The starting design is an 82-residue minibinder that lays two helices against a DUF4286 domain-containing protein from Apibacter.

Target sequence: MIIYSESFHVEYLVEKEWMIWVKNTLIPEIYKVQKFTKVIFSKVISHTDESGCTYSLQYYTNSKKDLEDYYNNHSDKFARLLFDKFGTKILSFKTELELIESFEF

Starting binder: SPDEKAILAYGKAKIANHYKNVRRLTRQLGLSKEQARKYSKKNNRHFLKFLISQLRLAYPGVSPEKVDELIEEAVERVKRQQ

Modelled complex:
Amino acid sequence: MIIYSESFHVEYLVEKEWMIWVKNTLIPEIYKVQKFTKVIFSKVISHTDESGCTYSLQYYTNSKKDLEDYYNNHSDKFARLLFDKFGTKILSFKTELELIESFEF
Amino acid sequence: SPDEKAILAYGKAKIANHYKNVRRLTRQLGLSKEQARKYSKKNNRHFLKFLISQLRLAYPGVSPEKVDELIEEAVERVKRQQ
């Protein structure tokens, strides 16, 4: 199982609109791709900037193949949707994680 | 120190990967050379601020000023490799 993490710098002026867009547009479209089993949407509370704040989307997938298929066949669409809507007011960074183990308490 | 070496190595790896990802993104978006330069400058700046802030939290035994210095060095090393 792989966790694909994407972090976003979000300017304060578009923050509310961006959060609505994530929930109403991005997440439903990600679901339709059928490559991910879970998505966690979080705000990074340990970092602030004068122009905005940082959010994280963590996408869970069963295999490196599914993540590669997403990159090759779907990721351009989502990059374009984000840029067309928000331009440079939203900036993204990408990281690939491998899930080693999860614990329930 | 081992922590300082870890910060530099991790910083170099993350910065190099980030620069590659931003170049890919600006190409995917069909940006002109000027638009890509402006986008990359803005994105890289905010990424570095974020990277520094997280490394300061992860390595409290290293002064914030030293973390900044190590990441500035990482940037320079990545640029020399391009």

Every structure and every shift in binding described here is a computed prediction, not an experimental observation.

From the binder's first helix, His18 rests on target Phe93 and Gln28 hydrogen-bonds to target Asp76, while Leu29 and the loop residue Leu31 meet target Phe83. From the binder's second helix, Tyr39, Lys42, Asn43 and His46 gather around target Leu91, and Phe47 and Phe50 lie against target Phe93 on the same strand. Farther along, binder Lys49, Ser53 and Gln54 make polar contacts with a target loop.

What happens with L29Y+L57A? Binder Leu29 lies against target Arg80 and Phe83, and binder Leu57 just grazes target Ser46. The candidate scores about level with the starting design, which remains the parent, the design on which new changes are made. The tyrosine keeps target Phe83 and meets Ala79 in place of Arg80, while the alanine has no lasting contact. There appears to be room for a ring at position 29, though the pair brings no net benefit.

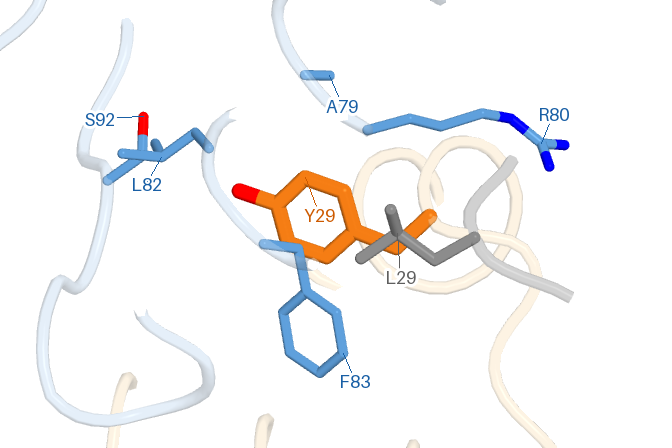
L29Y near target Ala79, Arg80, Phe83 and Ser92, with the old side chain gray, the new one orange and target residues blue. The close-ups each come from a single predicted structure, whose polar contacts are dashed; the discussion ignores those that don't recur across predictions.

Suppose two hydrophobic side chains become charged, as in L25E+I52K: what follows? Binder Leu25 only brushes target Ala79 and Ser92, and binder Ile52 has no stable contact with the target. This candidate scores above the parent, and both changes are carried forward. The new Glu25 forms a salt bridge with target Lys94, while Lys52 finds no partner. Elsewhere, target Asp49 trades its salt bridge with binder Lys49 for a hydrogen bond with binder His46. Turning a marginal contact into a charge pair is the likeliest source of the gain, although neither change is tested alone.

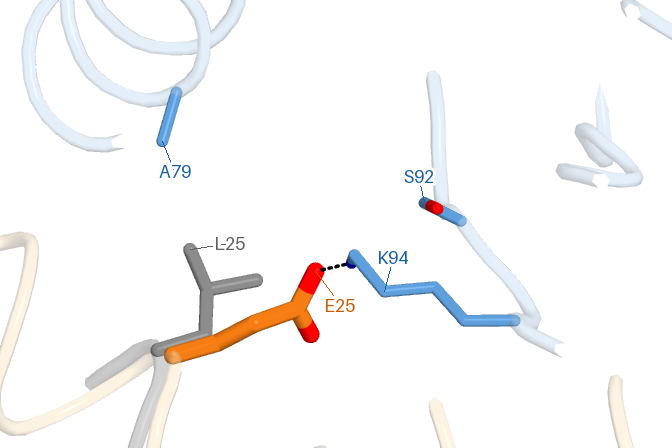
L25E beside target Ala79, Ser92 and Lys94.

How does E25R+F47E fare? In the parent, Glu25 pairs with target Lys94 and Phe47 rests on target Phe93. The candidate scores far below the parent. It has no reliably predicted placement on the target, so new contacts cannot be read. Plausibly the arginine repels the lysine and the glutamate puts a charge against a nonpolar ring, but their shares cannot be separated.

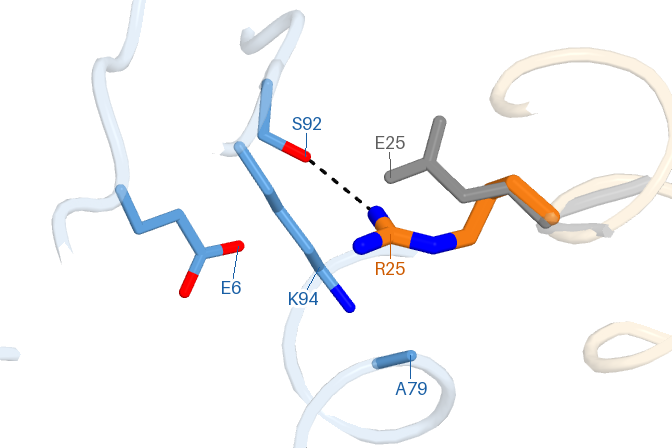
E25R with target Glu6, Ala79, Ser92 and Lys94.

What about L29I+L55V, which keeps both positions hydrophobic? Binder Leu29 touches target Arg80 and Phe83, with a backbone hydrogen bond to the arginine, and binder Leu55 makes no lasting contact. The pair scores above the parent and replaces it. Ile29 now sits against target Ala79 and Phe83, while Val55 stays out of the interface. Binder Asn21 gains a hydrogen bond to the backbone of target Lys94, the backbone of binder Gln28 bonds to target Arg80, and binder Tyr39 settles on target Leu91. The altered branching may seat the helices better, with either change contributing.

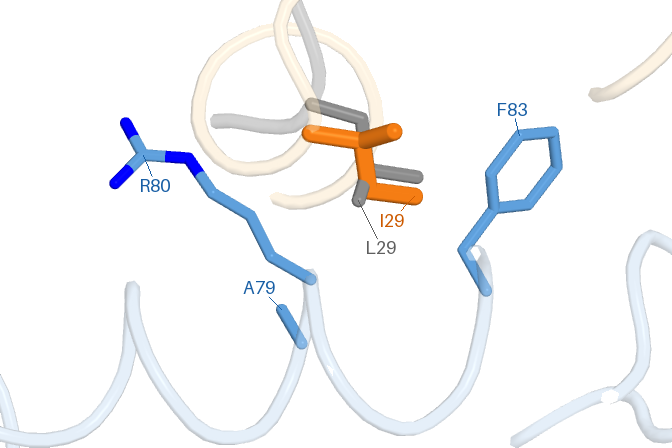
L29I among target Ala79, Arg80 and Phe83.

What does removing a side chain do, in Q54G? Binder Gln54 hydrogen-bonds to target Ser46. The candidate scores above the parent, so the glycine is kept. It has no steady contact, and the hydrogen bond from binder His46 to target Asp49 disappears too. The contacts do not explain this gain, but they suggest that those bonds to the target loop are dispensable.

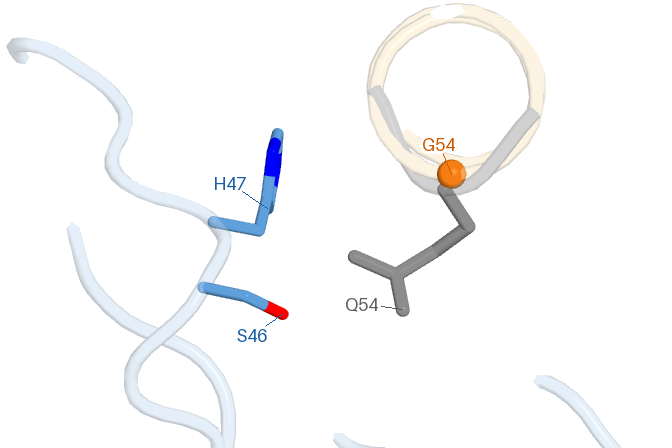
Q54G next to target Ser46 and His47.

Does the hydroxyl removed by Y19F matter? Binder Tyr19 has no regular contact with the target. The candidate scores about the same as the parent, which stays. Phenylalanine makes no contact either, so the target probably has little to sense here. The bond between binder His46 and target Asp49 returns without evident benefit.

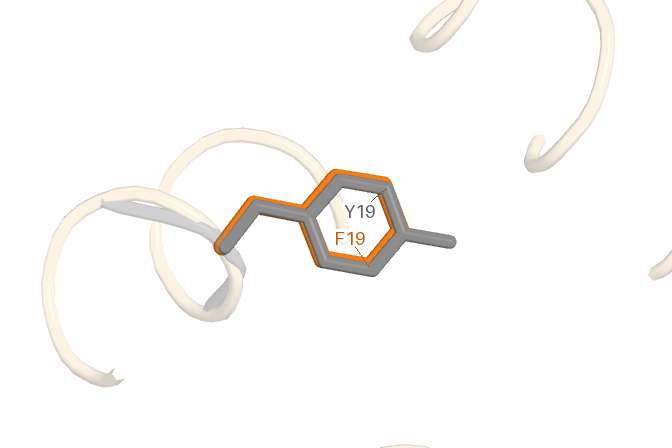
Y19F on the binder, with no target residue near enough to draw.

Where would you place F47E+F50V? Both binder phenylalanines lie on target Phe93, and Phe50 also reaches target Ser7, His47 and Thr54. This one scores far below the parent, and the prediction settles on no trustworthy arrangement of the complex. Making one ring a charge and the other a small branched group probably dismantles a hydrophobic patch. Both candidates containing F47E fall steeply, which casts suspicion on it without isolating it.

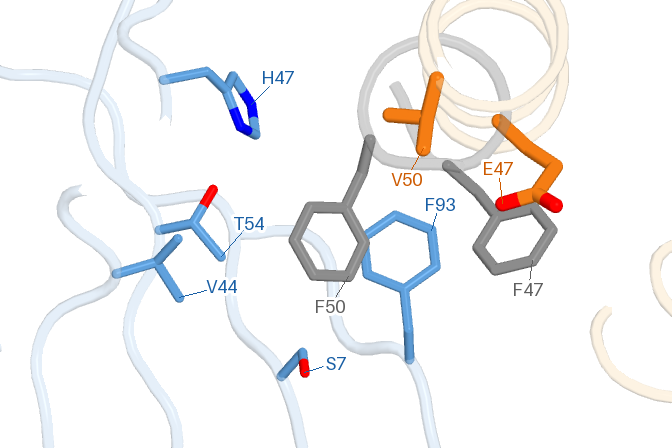
F47E+F50V with target Ser7, Val44, His47, Thr54 and Phe93.

And what of shifting charges with K14E+Q35R? Binder Lys14 skims target Thr95, while binder Gln35 has no steady partner on the target. The candidate scores above the parent, and both changes stay. Neither new side chain holds a target contact, and a salt bridge from binder Lys49 to target Asp49, which comes and goes between designs, is lost. Longer-range electrostatics or helix stability might be responsible, but the contacts offer no explanation.

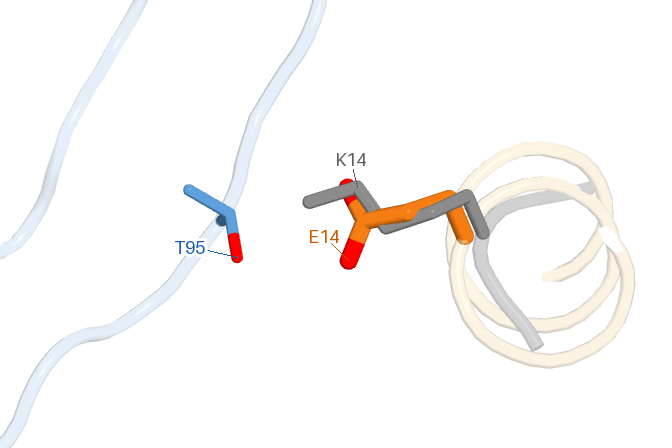
K14E near target Thr95.

How does the interface respond to N43Q+F47M? Binder Asn43 touches target Leu91 and Phe93 and hydrogen-bonds to the backbone of target Ser92, and binder Phe47 sits on target Phe93. The result scores far below the parent. The glutamine keeps the backbone bond and the leucine contact but loses the ring, which the methionine still touches. Hydrogen bonds from binder Asn21 to target Lys94 and from binder Gln28 to target Asp76 also vanish. A longer amide and a flexible chain may disturb the fit well beyond their own positions.

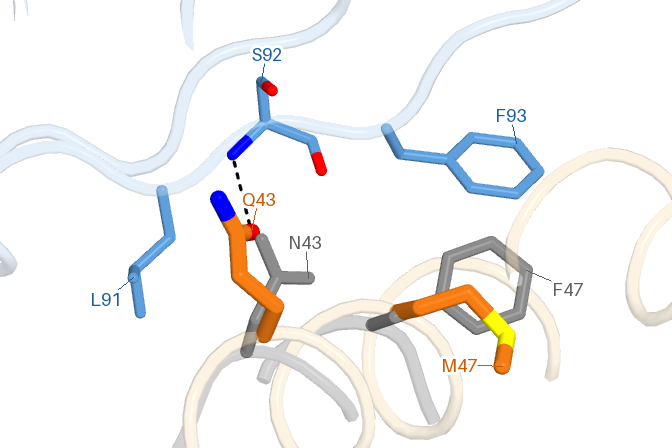
N43Q+F47M along target Leu91, Ser92 and Phe93.

What if an amide becomes an acid, in N17D? Binder Asn17 hydrogen-bonds to the backbone of target Lys94. The candidate scores roughly even with the parent and is not adopted. The aspartate loses that bond and merely brushes the lysine, while binder Lys49 again pairs with target Asp49. Either the backbone bond is worth little, or the charge attractions make up for it.

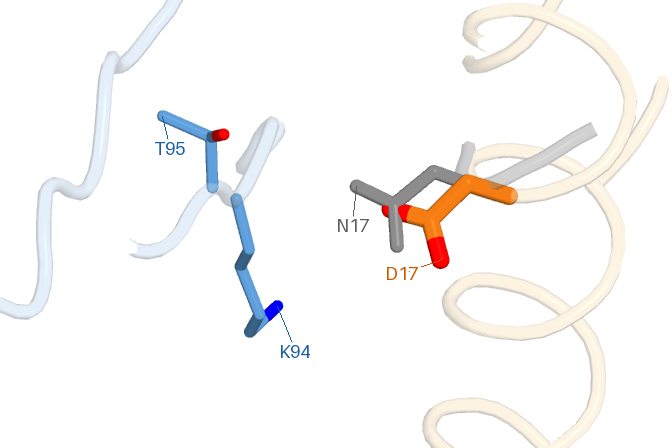
N17D beside target Lys94 and Thr95.

What would you expect from L31V+F47L? Binder Leu31 leans on target Phe83, as binder Phe47 does on target Phe93. The pair scores far below the parent. Yet each new side chain keeps its partner, and the contact that goes missing is between binder Phe50 and target Ser7. Smaller side chains can touch the same residue while burying less of it, which may be the cost here. Position 47 is again involved in a steep drop, though the valine could share the blame.

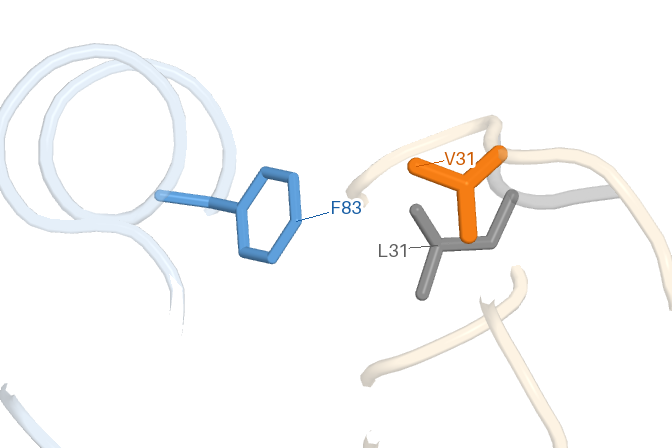
L31V against target Phe83.

Which way does Y39R+S53N go? Binder Tyr39 spans target Phe83, Thr88 and Leu91, and binder Ser53 touches and hydrogen-bonds to target His47. The candidate scores below the parent. The arginine retains target Phe83 and Thr88 but not Leu91, and the asparagine stays against target His47 while bonding instead to the backbone of target Ser46. Binder Ile29 also loses target Ala79. A charged chain probably covers this largely nonpolar patch less well than a ring, although the other change may count too.

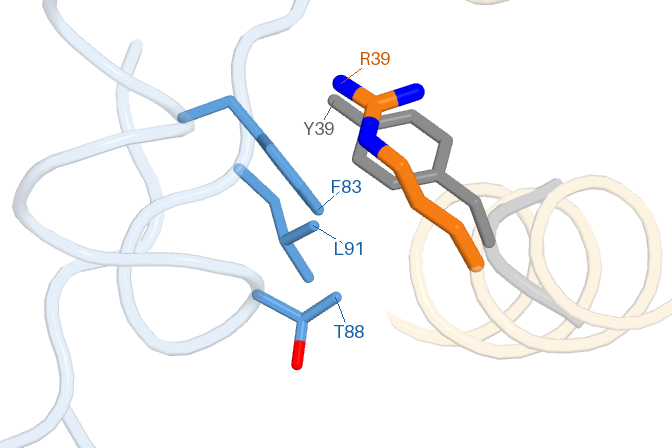
Y39R with target Phe83, Thr88 and Leu91.

What comes of Q28H on its own? Binder Gln28 hydrogen-bonds to target Ser75 and Asp76, lies against target Asp76 and Ala79, and bonds through its backbone to target Arg80. With histidine there, the design scores far below the parent. The ring touches target Ser75 and Asp76 and keeps the bond to the serine, but the other bonds and the alanine contact are gone. Here the loss belongs to a single change, and it suggests that glutamine's reach and flexible amide suit this target helix.

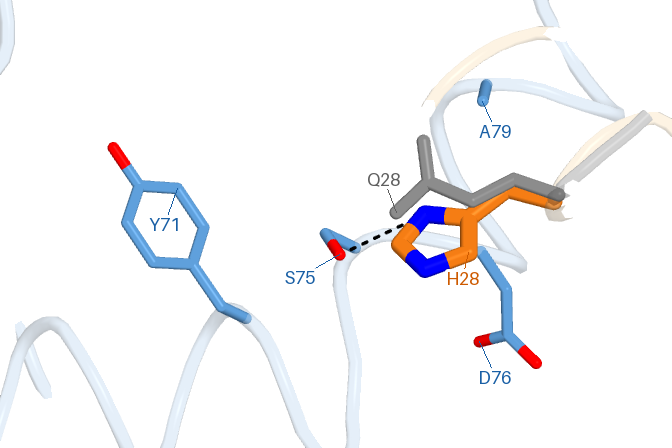
Q28H near target Tyr71, Ser75, Asp76 and Ala79.

How does the aspartate at position 17 behave in company, as N17D+L57V? Binder Asn17 bonds to the backbone of target Lys94, and binder Leu57 grazes target Ser46. The candidate scores on a par with the parent, which is retained. The aspartate again gives up the bond, and the valine grazes the serine much as leucine did. Both positions seem to tolerate these modest changes.

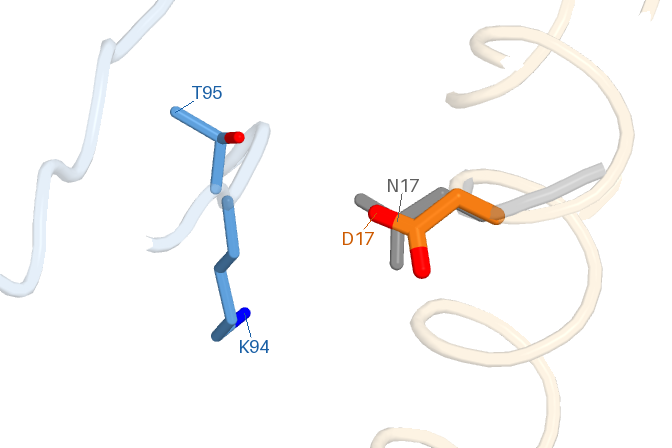
N17D with target Lys94 and Thr95 alongside.

Where does Q28R+Y39L land? Binder Gln28 engages target Ser75, Asp76, Ala79 and Arg80, while binder Tyr39 covers target Phe83, Thr88 and Leu91. It scores far below the parent. The arginine makes a salt bridge with target Asp76 and bonds to the backbone of target Tyr71, but the leucine reaches only target Thr88. Binder Asn17 and Asn21 both let go of the backbone of target Lys94. A new charge pair apparently cannot repay the lost packing and hydrogen bonds.

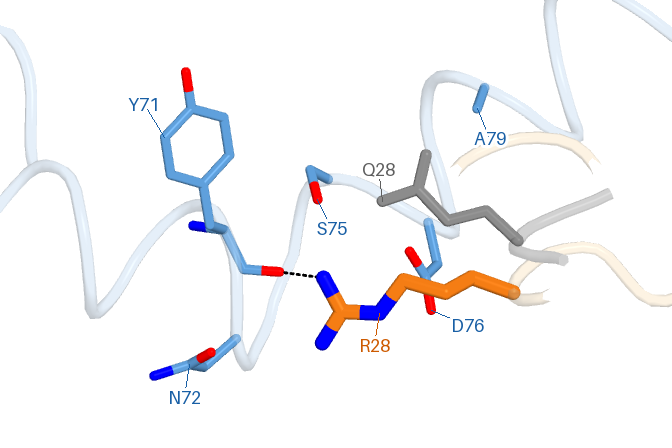
Q28R among target Tyr71, Asn72, Ser75, Asp76 and Ala79.

What does another negative charge do, in N21E? Binder Asn21 hydrogen-bonds to the backbone of target Lys94. Candidate and parent score about alike, so the asparagine stays. The glutamate lies against that lysine without forming a salt bridge, and binder Arg24 picks up target Tyr71. This looks like an even trade of a hydrogen bond for packing.

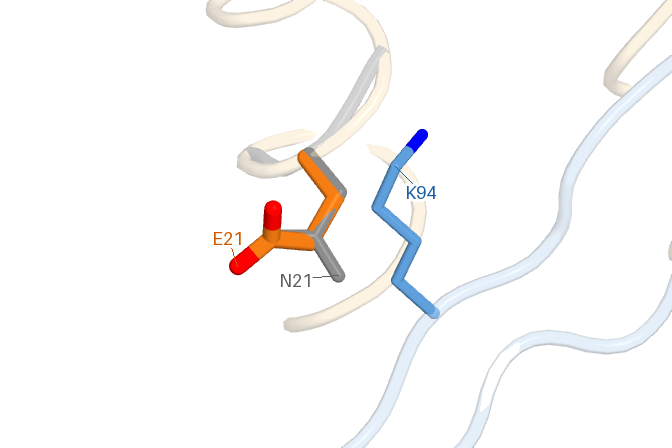
N21E next to target Lys94.

How about E25V+I29L? Binder Glu25 holds the salt bridge with target Lys94, and binder Ile29 rests on target Ala79 and Phe83. The candidate scores far below the parent. The valine hardly reaches the lysine, whereas the leucine keeps isoleucine's partners and adds target Arg80. The missing salt bridge is the likeliest cause, in keeping with the gain when Glu25 arrived, but the return to leucine may add to the loss.

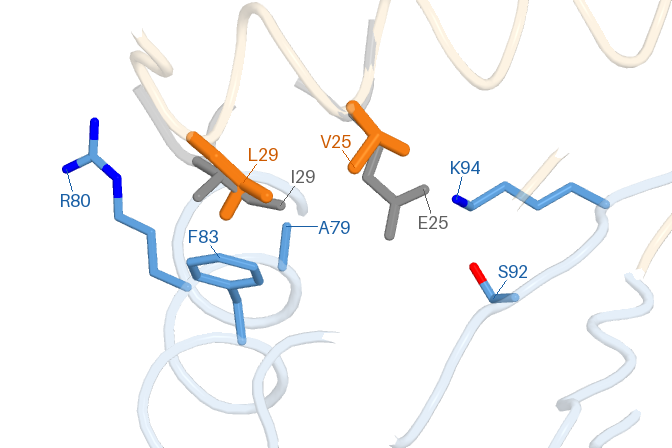
E25V+I29L with target Ala79, Arg80, Phe83, Ser92 and Lys94.

And if that leucine comes with a different change, in N17Y+I29L? Binder Asn17 bonds to the backbone of target Lys94, and binder Ile29 meets target Ala79 and Phe83. This candidate scores below the parent. The leucine keeps the same partners, while the tyrosine only skims target Lys94, Thr95 and Glu96. Binder Asn21 loses its bond to the target backbone, and binder Gln28 its packing against target Asp76 and Ala79. Either the bulky ring or the leucine may nudge the first helix out of position.

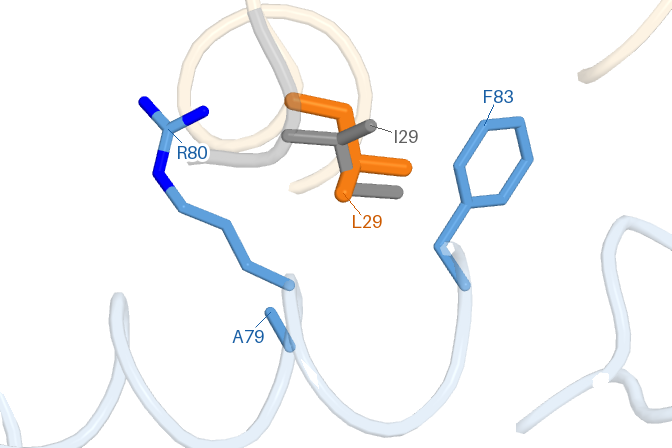
I29L beside target Ala79, Arg80 and Phe83.

The best design overall is therefore the standing parent, K14E+L25E+L29I+Q35R+I52K+Q54G+L55V. It scores far above the starting design, and its interface is predicted with confidence.

Final binder: SPDEKAILAYGKAEIANHYKNVRRETRQIGLSKERARKYSKKNNRHFLKFLKSGVRLAYPGVSPEKVDELIEEAVERVKRQQ

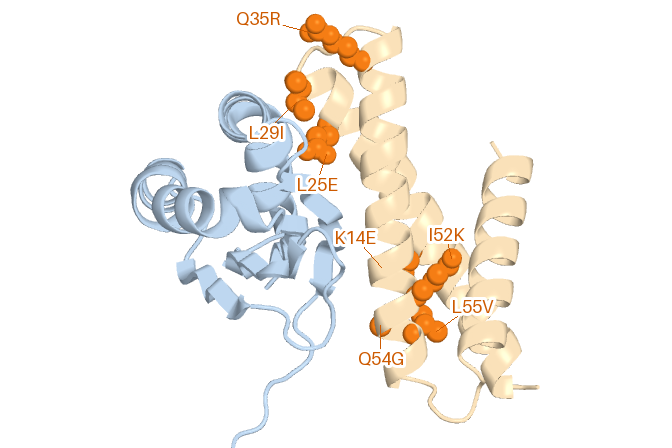
The whole final complex, with the target pale blue, the binder pale orange and the side chains that differ from the start as orange spheres.

So what does this target want from a binder? Along the target strand from Leu91 to Lys94, the predictions favor close nonpolar cover edged by polar partners. Binder Phe47 and Phe50, helped by His18 and His46, surround target Phe93. The short amide of binder Asn43 bonds to the strand's backbone, and an acid at binder position 25 pairs with target Lys94. Binder Lys42, never varied, adds a salt bridge with target Glu11.

On the target helix, the predictions favor glutamine at binder position 28 for target Ser75 and Asp76. Around target Phe83 they favor the binder's hydrophobic Ile29 and Leu31, with its Tyr39 bridging across to the strand. Binder positions 17, 19, 21 and 57 accept modest changes, and glycine is preferred to glutamine at 54.

They disfavor candidates that shrink or charge the aromatic residues at binder positions 39, 47 and 50, lengthen Asn43, replace Gln28 or remove the acid at 25. Of these warnings, only the one about Gln28 rests on a change tested alone, and the others are inferred from pairs.